The target is a DUF2283 domain-containing protein from a marine sediment metagenome.

Target sequence, whose residues carry no prefix below: MKISYDTLAKAVYIELEKTRVAKTKEFAPEVFLDFDYKGELIGVELLNPGTLYLRKIAKTFHKPELARVHPRVIAEKAYV

Starting antibody Fv, with heavy (H:) and light (L:) chains each numbered sequentially: VH: QVQLVQSGAEVKKPGASVKLSCKASGYTFTDYYMHWVRQAPGQSLEWLGWIDTEDGDTQYSQKFQDRVTITRDTSARTSYMELSSLRSGDTAVYFCARDHRYLKPRKLAYWGKGTLVTVSS VL: DIQMTQSPDSLAVSLGERATINCKSSQSLLDSDIKRNLLAWYQQKPGQPPKVLIYWASSRQSGVPDRFSASGSGTDFTLTISSLQAADVAVYYCHQSLSSRWTFGQGTKVEIK

This is the structural model for those sequences.
Amino acid sequence: MKISYDTLAKAVYIELEKTRVAKTKEFAPEVFLDFDYKGELIGVELLNPGTLYLRKIAKTFHKPELARVHPRVIAEKAYV
Amino acid sequence: QVQLVQSGAEVKKPGASVKLSCKASGYTFTDYYMHWVRQAPGQSLEWLGWIDTEDGDTQYSQKFQDRVTITRDTSARTSYMELSSLRSGDTAVYFCARDHRYLKPRKLAYWGKGTLVTVSS
Amino acid sequence: DIQMTQSPDSLAVSLGERATINCKSSQSLLDSDIKRNLLAWYQQKPGQPPKVLIYWASSRQSGVPDRFSASGSGTDFTLTISSLQAADVAVYYCHQSLSSRWTFGQGTKVEIK
Repeated sequence: MKISYDTLAKAVYIELEKTRVAKTKEFAPEVFLDFDYKGELIGVELLNPGTLYLRKIAKTFHKPELARVHPRVIAEKAYV
Repeated sequence: QVQLVQSGAEVKKPGASVKLSCKASGYTFTDYYMHWVRQAPGQSLEWLGWIDTEDGDTQYSQKFQDRVTITRDTSARTSYMELSSLRSGDTAVYFCARDHRYLKPRKLAYWGKGTLVTVSS
Repeated sequence: DIQMTQSPDSLAVSLGERATINCKSSQSLLDSDIKRNLLAWYQQKPGQPPKVLIYWASSRQSGVPDRFSASGSGTDFTLTISSLQAADVAVYYCHQSLSSRWTFGQGTKVEIK
């Protein structure tokens, strides 16, 4: 799992798999999900980042690693 | 801090080629596409193309596809743009700008300062 | 390539008055996956690179003043400066990213009357 933060955009991308994106859906306002051709969740985008939806996404798509992303990890990436 | 440092001004004759560089620092180079955009004096912005800095895949504008080549050197965190068969109409400032490879808002939020290329006989 | 046409080419507006810039694309800019129009607005001041103001047709970039707003969908888009300031003298470009081959409009020069 790789986390990329764009400090100018104040957005976070969480890469679960390095595969081609087949479809993107807006899960919630400013929260986007990328899926591969098999329908597996491969990436999560958070605009104006917060962790509010990560637990729900983790449960819905069976990706428990998302529920363990700590708010401090998001904040620390903002300073790199 | 994020920086895009572009190479110095160039003076070329018609028929020559020019190769410009854009060195990135302060961020993960392979997380961003690099775009090249030019602007002739007093004229509109013209998008030239982008490169995927991770795998080297490119896309070019239809107008320039026969004359432009965009490359990168990942270890140097540098993108290059080469324009061949120069003519006086290619006199312009050439910008590099980054675009996050994953984020859904596709936009050029950070630009280099530009490189002036002058083509004169 | 998707053609982007702005109007007017230039605009002179008194300080504190409203400036309105239009952009028309040769095809719809609506992305069917994310349900957003992939239209952005850029400001360019003399001697500077462009600065993004608006993305997704109407979303203001962080740090851009509230007097900048934008609307539109499909093929017709508008940028509005509600109360023009001296700092807003610039050329404004619309831009599409729906295609992998990006295009800019020809630009609209905004000056103080």

Nothing here was measured in an assay, so every structure and every effect on binding is a model's prediction.

## Trial 1

What happens when H:L103V, H:K107R and L:S62E are made together? In CDR-H3, H:Leu103 packs against Ala11 and Glu45 and H:Lys107 has no steady partner, while L:Ser62 in CDR-L2 grazes Lys10.

The modelled interaction stays about the same, so the starting design remains the parent sequence. H:Val103 meets Asp6 and Tyr13, H:Arg107 reaches Leu8, and L:Glu62 forms a salt bridge with Lys10. In CDR-H1, H:Thr30 and H:Asp31 engage Lys18, but H:Asp31 loses its hydrogen bond to Ser4 and nears the like charge of Glu15, and H:Tyr32 leaves Asp6. Gains and losses may cancel.

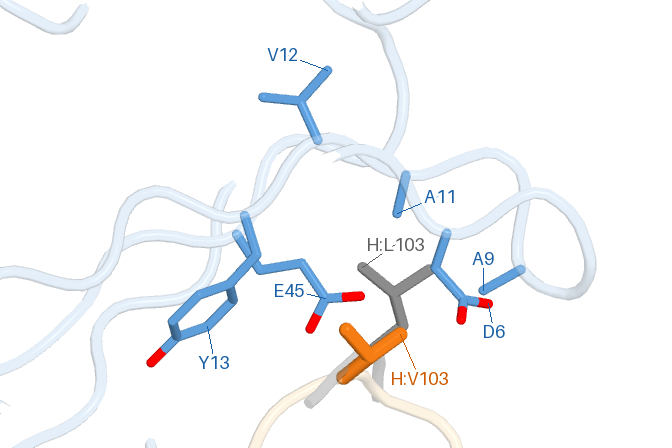
H:L103V near Asp6, Ala11, Tyr13 and Glu45, with the old side chain gray, the new one orange and target residues blue. Dashes in these pictures mark polar contacts in a single prediction; the text follows the consensus of the predictions, so the two can differ.

## Trial 2

How does the design respond to H:D31H, H:E54D and H:Y102F? H:Asp31 pairs with Lys2 and hydrogen-bonds to Ser4, and H:Glu54 in CDR-H2 pairs with Lys18. H:Tyr102 in CDR-H3 rests on Tyr13 and hydrogen-bonds to Glu15.

The modelled interaction gets weaker, and the set is dropped. H:Asp54 keeps its salt bridge and H:Phe102 packs against Tyr13 and Glu15, but H:His31 only brushes Lys2 and Ser4. H:Tyr32 also loses Asp6, and H:Lys104 its salt bridge to Glu45. Removing the acid at H:31 is a plausible cause, though this trial cannot isolate it.

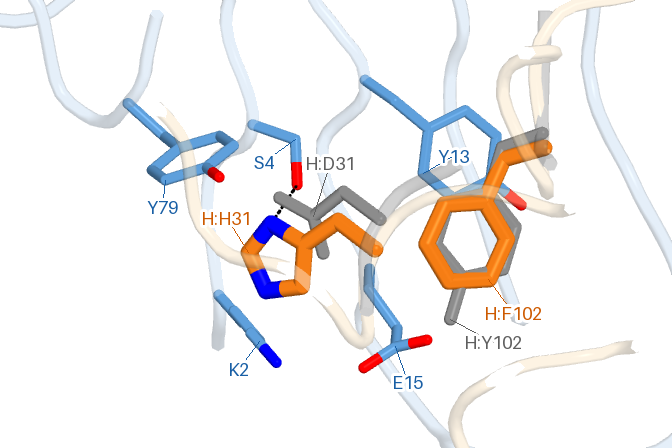
H:Y102F and H:D31H with Lys2, Ser4, Tyr13 and Glu15.

## Trial 3

What does H:Y32I do in CDR-H1, where H:Tyr32 both packs against Asp6 and hydrogen-bonds to it?

The modelled interaction gets much weaker, and the tyrosine stays. The variant cannot be placed reliably on the target, so its contacts are unknown. Isoleucine is shorter and cannot donate a side-chain hydrogen bond, which probably makes it a poor partner for a carboxylate.

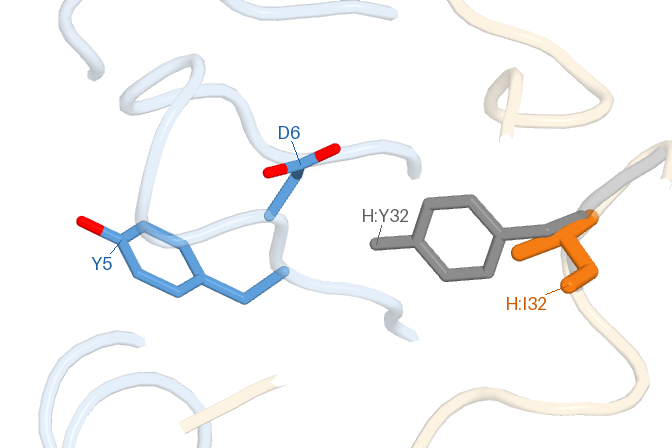
H:Y32I beside Tyr5 and Asp6.

## Trial 4

H:Tyr102 lies against Tyr13 and hydrogen-bonds to Glu15. What follows from H:Y102L?

The modelled interaction gets stronger, and this variant becomes the parent sequence. H:Leu102 packs against both Tyr13 and Glu15. Next to it, H:Arg101 gains a salt bridge to Glu15, and H:Leu103 reaches Tyr13. A smaller side chain seems to let the loop settle closer, with the arginine taking over as the polar partner of Glu15.

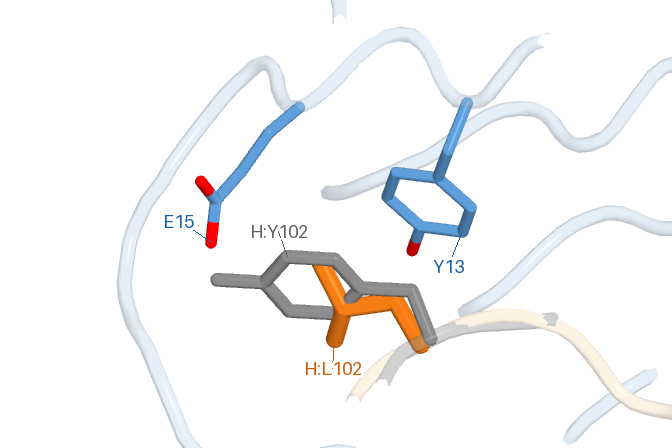
H:Y102L with Tyr13 and Glu15.

## Trial 5

In CDR-L1, L:Asp33 forms a salt bridge with Lys23, packs against Thr24 and hydrogen-bonds to the Thr24 backbone. What is the effect of L:D33Q?

There is little change in the modelled interaction, and the parent sequence stands. L:Gln33 gives up the salt bridge but packs against Lys23 and preserves the backbone hydrogen bond. That bond may matter more than the charge, since a neutral amide serves about as well.

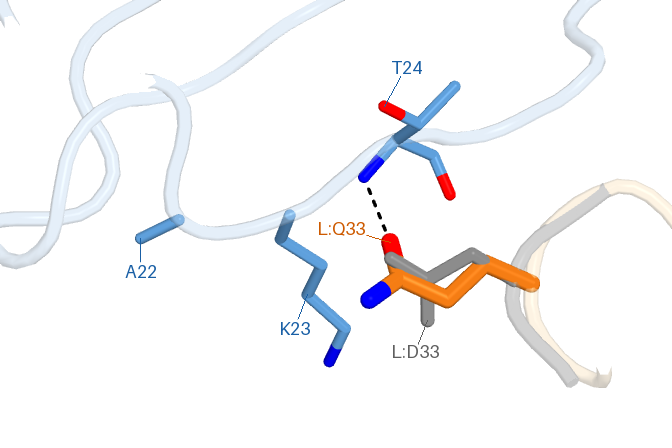
L:D33Q beside Ala22, Lys23 and Thr24.

## Trial 6

What comes of H:D31K, which reverses the charge of the residue that contacts Lys2 and Ser4?

The modelled interaction becomes far weaker, and the replacement is discarded. No trustworthy arrangement of the complex emerges. A lysine here would face Lys2, so attraction presumably turns into repulsion.

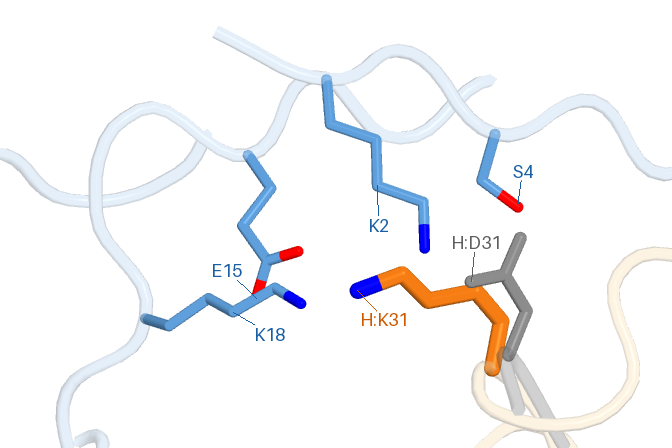
H:D31K laid onto the parent's pose, with Lys2, Ser4, Glu15 and Lys18.

## Trial 7

H:Arg106 sits in CDR-H3 without any steady contact with the target. How does H:R106K fare?

It makes the modelled interaction stronger and joins H:Y102L in the parent sequence. H:Lys106 has no steady partner either, so the contacts do not explain the gain. An effect on the loop's shape is possible, but that is a guess.

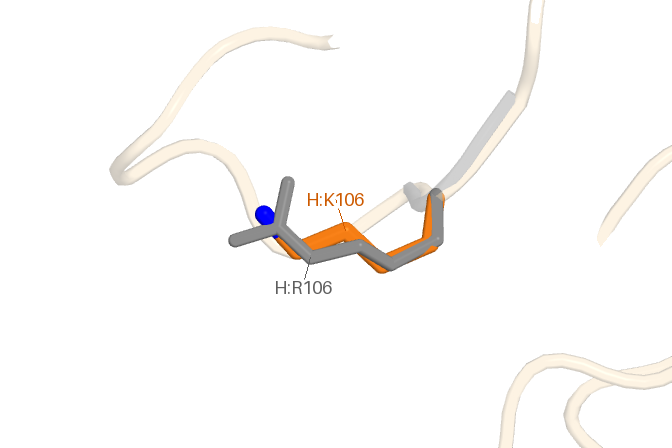
H:R106K, with no target residue near enough to be drawn.

## Trial 8

H:Leu103 now packs among Asp6, Ala11, Tyr13 and Glu45. What does H:L103F change?

The modelled interaction gets weaker, so leucine is retained. H:Phe103 touches the same residues, but H:Asp31 loses its bond to Ser4 and H:Tyr32 its packing against Asp6. The larger ring may be too bulky for this space and nudge CDR-H1 away.

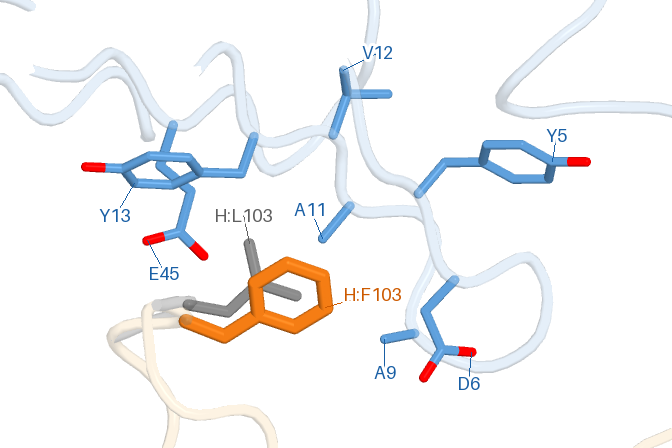
H:L103F among Asp6, Ala11, Tyr13 and Glu45.

## Trial 9

What results from combining H:Y32R, H:L103R and L:I34L? H:Tyr32 holds Asp6, H:Leu103 sits among Asp6, Ala11, Tyr13 and Glu45, and L:Ile34 in CDR-L1 packs against Thr24 and Phe32.

The modelled interaction is much weaker, and none of the replacements is kept. The model finds no dependable placement for this variant. Although Asp6 and Glu45 might seem to invite arginines, long charged side chains may fit poorly where a ring and a leucine packed. The blame cannot be divided from this trial.

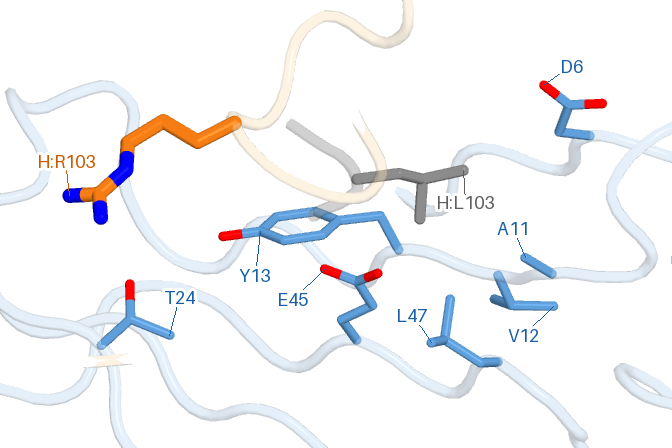
H:L103R laid onto the parent's pose, with Asp6, Ala11, Tyr13 and Glu45.

## Trial 10

L:Ser62 makes only glancing contact with Lys10. What happens with L:S62G?

The modelled interaction is essentially unchanged, and serine stays. L:Gly62 has no steady contact with the target, which suggests that the serine contributes little in this parent sequence.

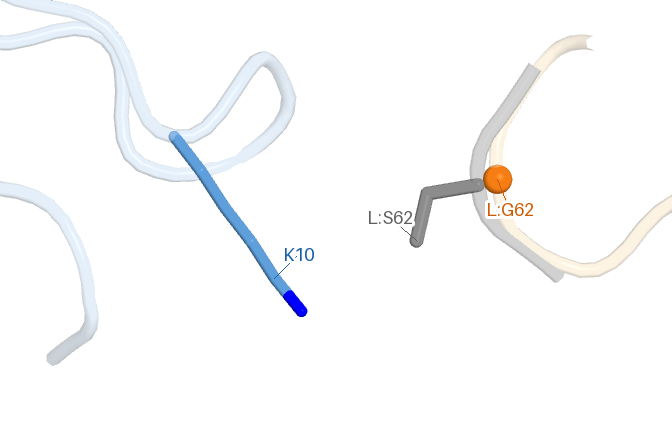
L:S62G near Lys10.

## Trial 11

How does L:D33I affect the site where L:Asp33 pairs with Lys23 and hydrogen-bonds to the Thr24 backbone?

This time the modelled interaction gets much weaker, and the parent sequence is kept. L:Ile33 packs against Thr24 but makes neither polar contact. Glutamine also lacked the charge and was tolerated, so the missing backbone hydrogen bond is the likelier cause.

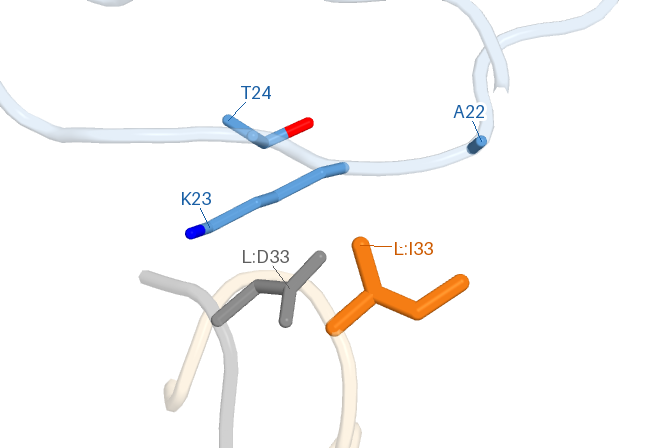
L:D33I beside Ala22, Lys23 and Thr24.

## Trial 12

What does H:Y32R do alone, replacing the tyrosine that packs against and hydrogen-bonds to Asp6?

It leaves the modelled interaction far weaker and is not adopted. H:Arg32 bonds to the backbone of Tyr5 instead of pairing with Asp6. H:Asp31 loses Ser4, and H:Leu103 loses Asp6. Opposite charge apparently cannot substitute for the tyrosine's fit, and this replacement could by itself account for trial 9.

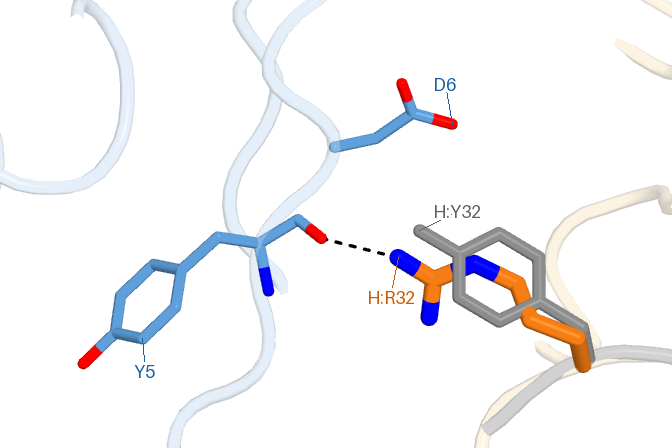
H:Y32R beside Tyr5 and Asp6.

## Trial 13

H:Asp31 supplies a salt bridge to Lys2 and a hydrogen bond to Ser4. What is the effect of H:D31P?

The modelled interaction gets much weaker, so aspartate remains. H:Pro31 merely grazes Glu15, while H:Tyr32 loses Asp6 and H:Leu102 loses Glu15. Proline offers no charge or side-chain hydrogen bond and may also distort the loop. Together with the histidine and lysine variants, this points to a need for the acid.

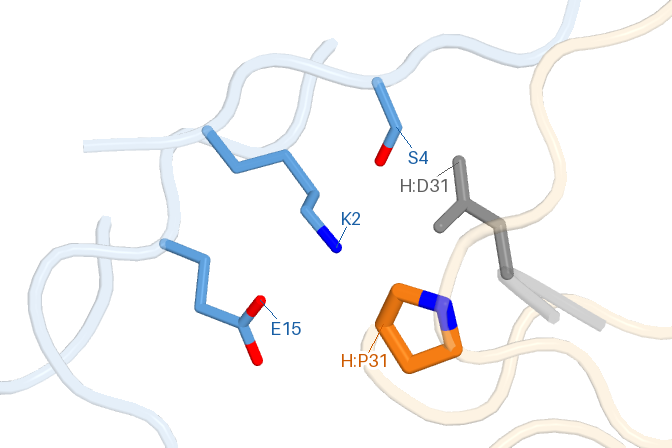
H:D31P with Lys2, Ser4 and Glu15.

## Trial 14

H:Leu102 packs against Tyr13 and Glu15. How does the interface respond to H:L102W?

The modelled interaction weakens sharply, and the replacement is set aside. H:Trp102 spreads across Ser4, Ala11, Val12, Tyr13 and Glu45, and H:His100 gains Asp6. However, H:Asp31 loses both Lys2 and Ser4, and H:Tyr32 stops packing against Asp6. The bulky indole seems to win its contacts by displacing more valuable ones in CDR-H1.

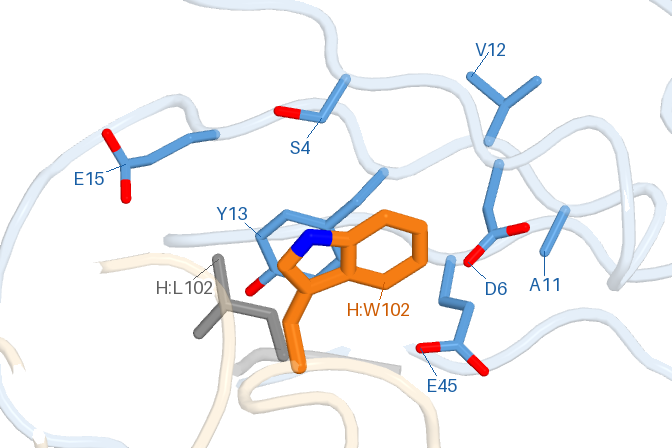
H:L102W with Ser4, Ala11, Val12, Tyr13, Glu15 and Glu45.

## Trial 15

What does L:D33P do to the aspartate's hold on Lys23 and the Thr24 backbone?

The modelled interaction gets weaker, and the parent sequence is unchanged. L:Pro33 only skims Thr24. Like isoleucine, it loses the backbone hydrogen bond that glutamine preserved, which probably explains the drop. The contacts do not show why proline costs less than isoleucine.

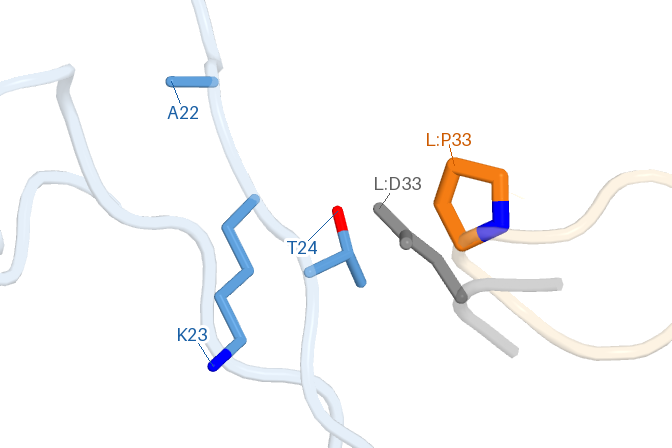
L:D33P beside Ala22, Lys23 and Thr24.

## Trial 16

What happens when H:Y32N, H:P105V and L:S62K come together? H:Tyr32 holds Asp6, H:Pro105 in CDR-H3 rests on Leu47, and L:Ser62 brushes Lys10.

The result is a much weaker modelled interaction, and the set is dropped. H:Val105 still meets Leu47 and L:Lys62 packs against Lys10, but H:Asn32 has no steady partner. New CDR-H3 contacts with Leu8, Ala9 and Tyr13 come with losses at Ser4, Asp6 and Glu45. Earlier trials make the missing tyrosine the leading suspect, though the other replacements may contribute.

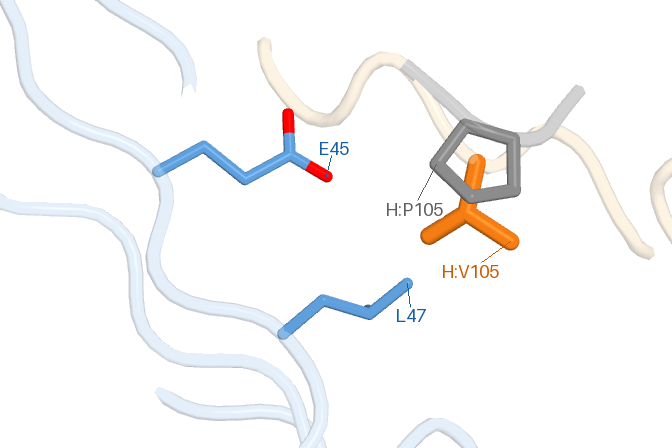
H:P105V near Glu45 and Leu47.

## Trial 17

How do H:L102M, H:P105Q and H:A109L act together in CDR-H3? H:Leu102 packs against Tyr13 and Glu15, H:Pro105 rests on Leu47, and H:Ala109 just reaches Leu8.

The modelled interaction gets stronger, and all three enter the parent sequence. H:Met102 keeps Tyr13, though H:Leu103 loses it, and H:Gln105 lightly touches Ala9, Ala11, Glu45 and Leu47. H:Leu109 packs against Leu8 and Ala9. In CDR-L2, L:Gln61 now hydrogen-bonds to the Leu8 backbone and L:Ser62 to Lys10. Better nonpolar coverage of the target loop at Leu8 is a plausible reason, but no replacement can be credited alone.

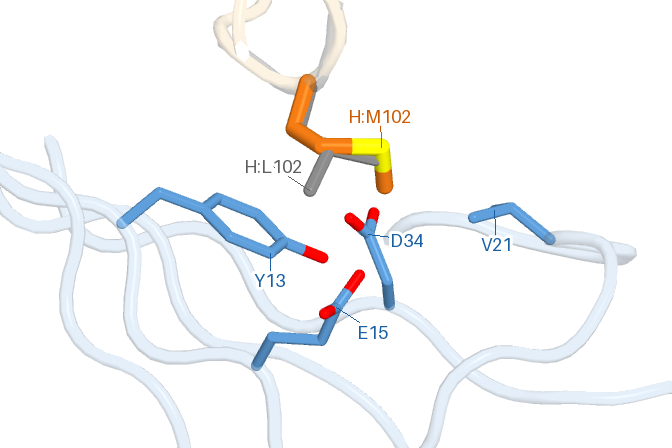
H:L102M with Tyr13, Glu15, Val21 and Asp34.

## Trial 18

What follows from H:M102L, H:K107A and L:D31N? H:Met102 packs against Tyr13, H:Lys107 grazes Ala9, and L:Asp31 in CDR-L1 has no steady partner.

The modelled interaction holds about level, so the parent sequence stays. H:Leu102 meets Tyr13 and Glu15, while H:Ala107 and L:Asn31 make no steady contact. H:Leu103 regains Tyr13, and H:Gln105 bonds to the Ala9 backbone. Leucine and methionine appear interchangeable at H:102, hinting that the previous gain came from H:105 or H:109, although the accompanying replacements leave this uncertain.

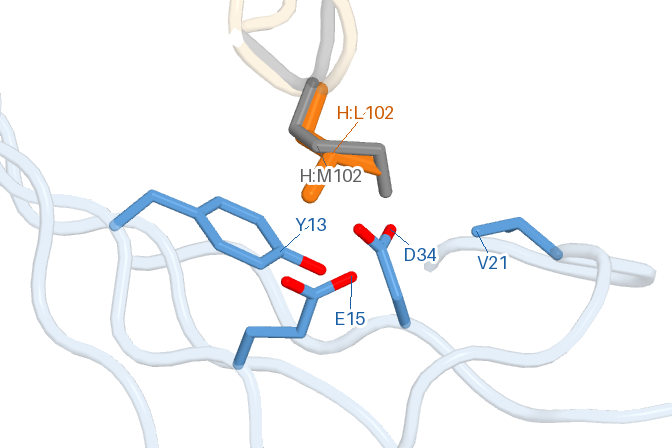
H:M102L with Tyr13, Glu15, Val21 and Asp34.

## What the predictions favor

The best design comes from trial 17. It differs from the start by H:Y102M, H:P105Q, H:R106K and H:A109L, and its modelled interaction is much stronger, with a confidently predicted interface.

Final sequence: VH: QVQLVQSGAEVKKPGASVKLSCKASGYTFTDYYMHWVRQAPGQSLEWLGWIDTEDGDTQYSQKFQDRVTITRDTSARTSYMELSSLRSGDTAVYFCARDHRMLKQKKLLYWGKGTLVTVSS VL: DIQMTQSPDSLAVSLGERATINCKSSQSLLDSDIKRNLLAWYQQKPGQPPKVLIYWASSRQSGVPDRFSASGSGTDFTLTISSLQAADVAVYYCHQSLSSRWTFGQGTKVEIK

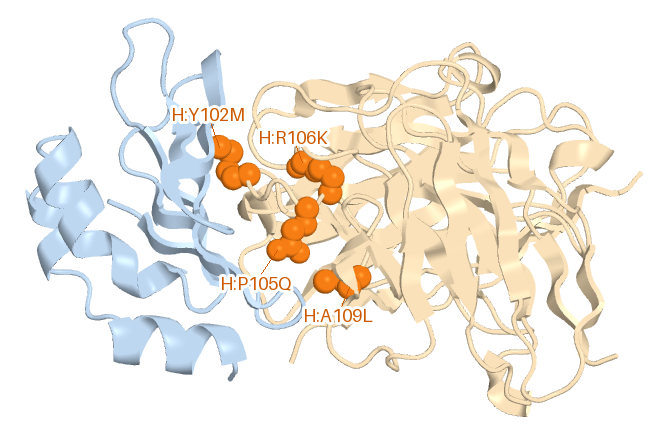
The final complex, with the target pale blue, the binder pale orange and side chains that differ from the start as orange spheres.

The predictions favor keeping the polar contacts along the target strand from Lys2 to Asp6: aspartate at H:31 for Lys2 and Ser4, and tyrosine at H:32 for Asp6. At L:33 they favor a side chain that can hydrogen-bond to the Thr24 backbone, either aspartate or glutamine.

In CDR-H3 they favor medium-sized nonpolar side chains: leucine or methionine at H:102 against Tyr13, and leucine at H:103 among Asp6, Ala11 and Glu45. Leucine at H:109 covers Leu8 and Ala9, but it and H:Gln105 were only tried in combination. The benefit of H:Lys106 remains unexplained.

Other contacts persist without having been tested individually. H:Lys104 pairs with Asp34 and Glu45, H:Arg98 with Asp6, H:Glu54 with Lys18 and L:Arg36 with Glu26. H:His100 bonds to Ser4, H:Tyr110 packs against Leu8, and L:Ile34 and L:Trp56 cover Phe32.

The predictions argue against large aromatic rings at H:102 or H:103, nonpolar residues at L:33, and giving up H:Asp31 or H:Tyr32. Extra contacts elsewhere are not expected to help when they pull CDR-H1 away from Lys2, Ser4 and Asp6.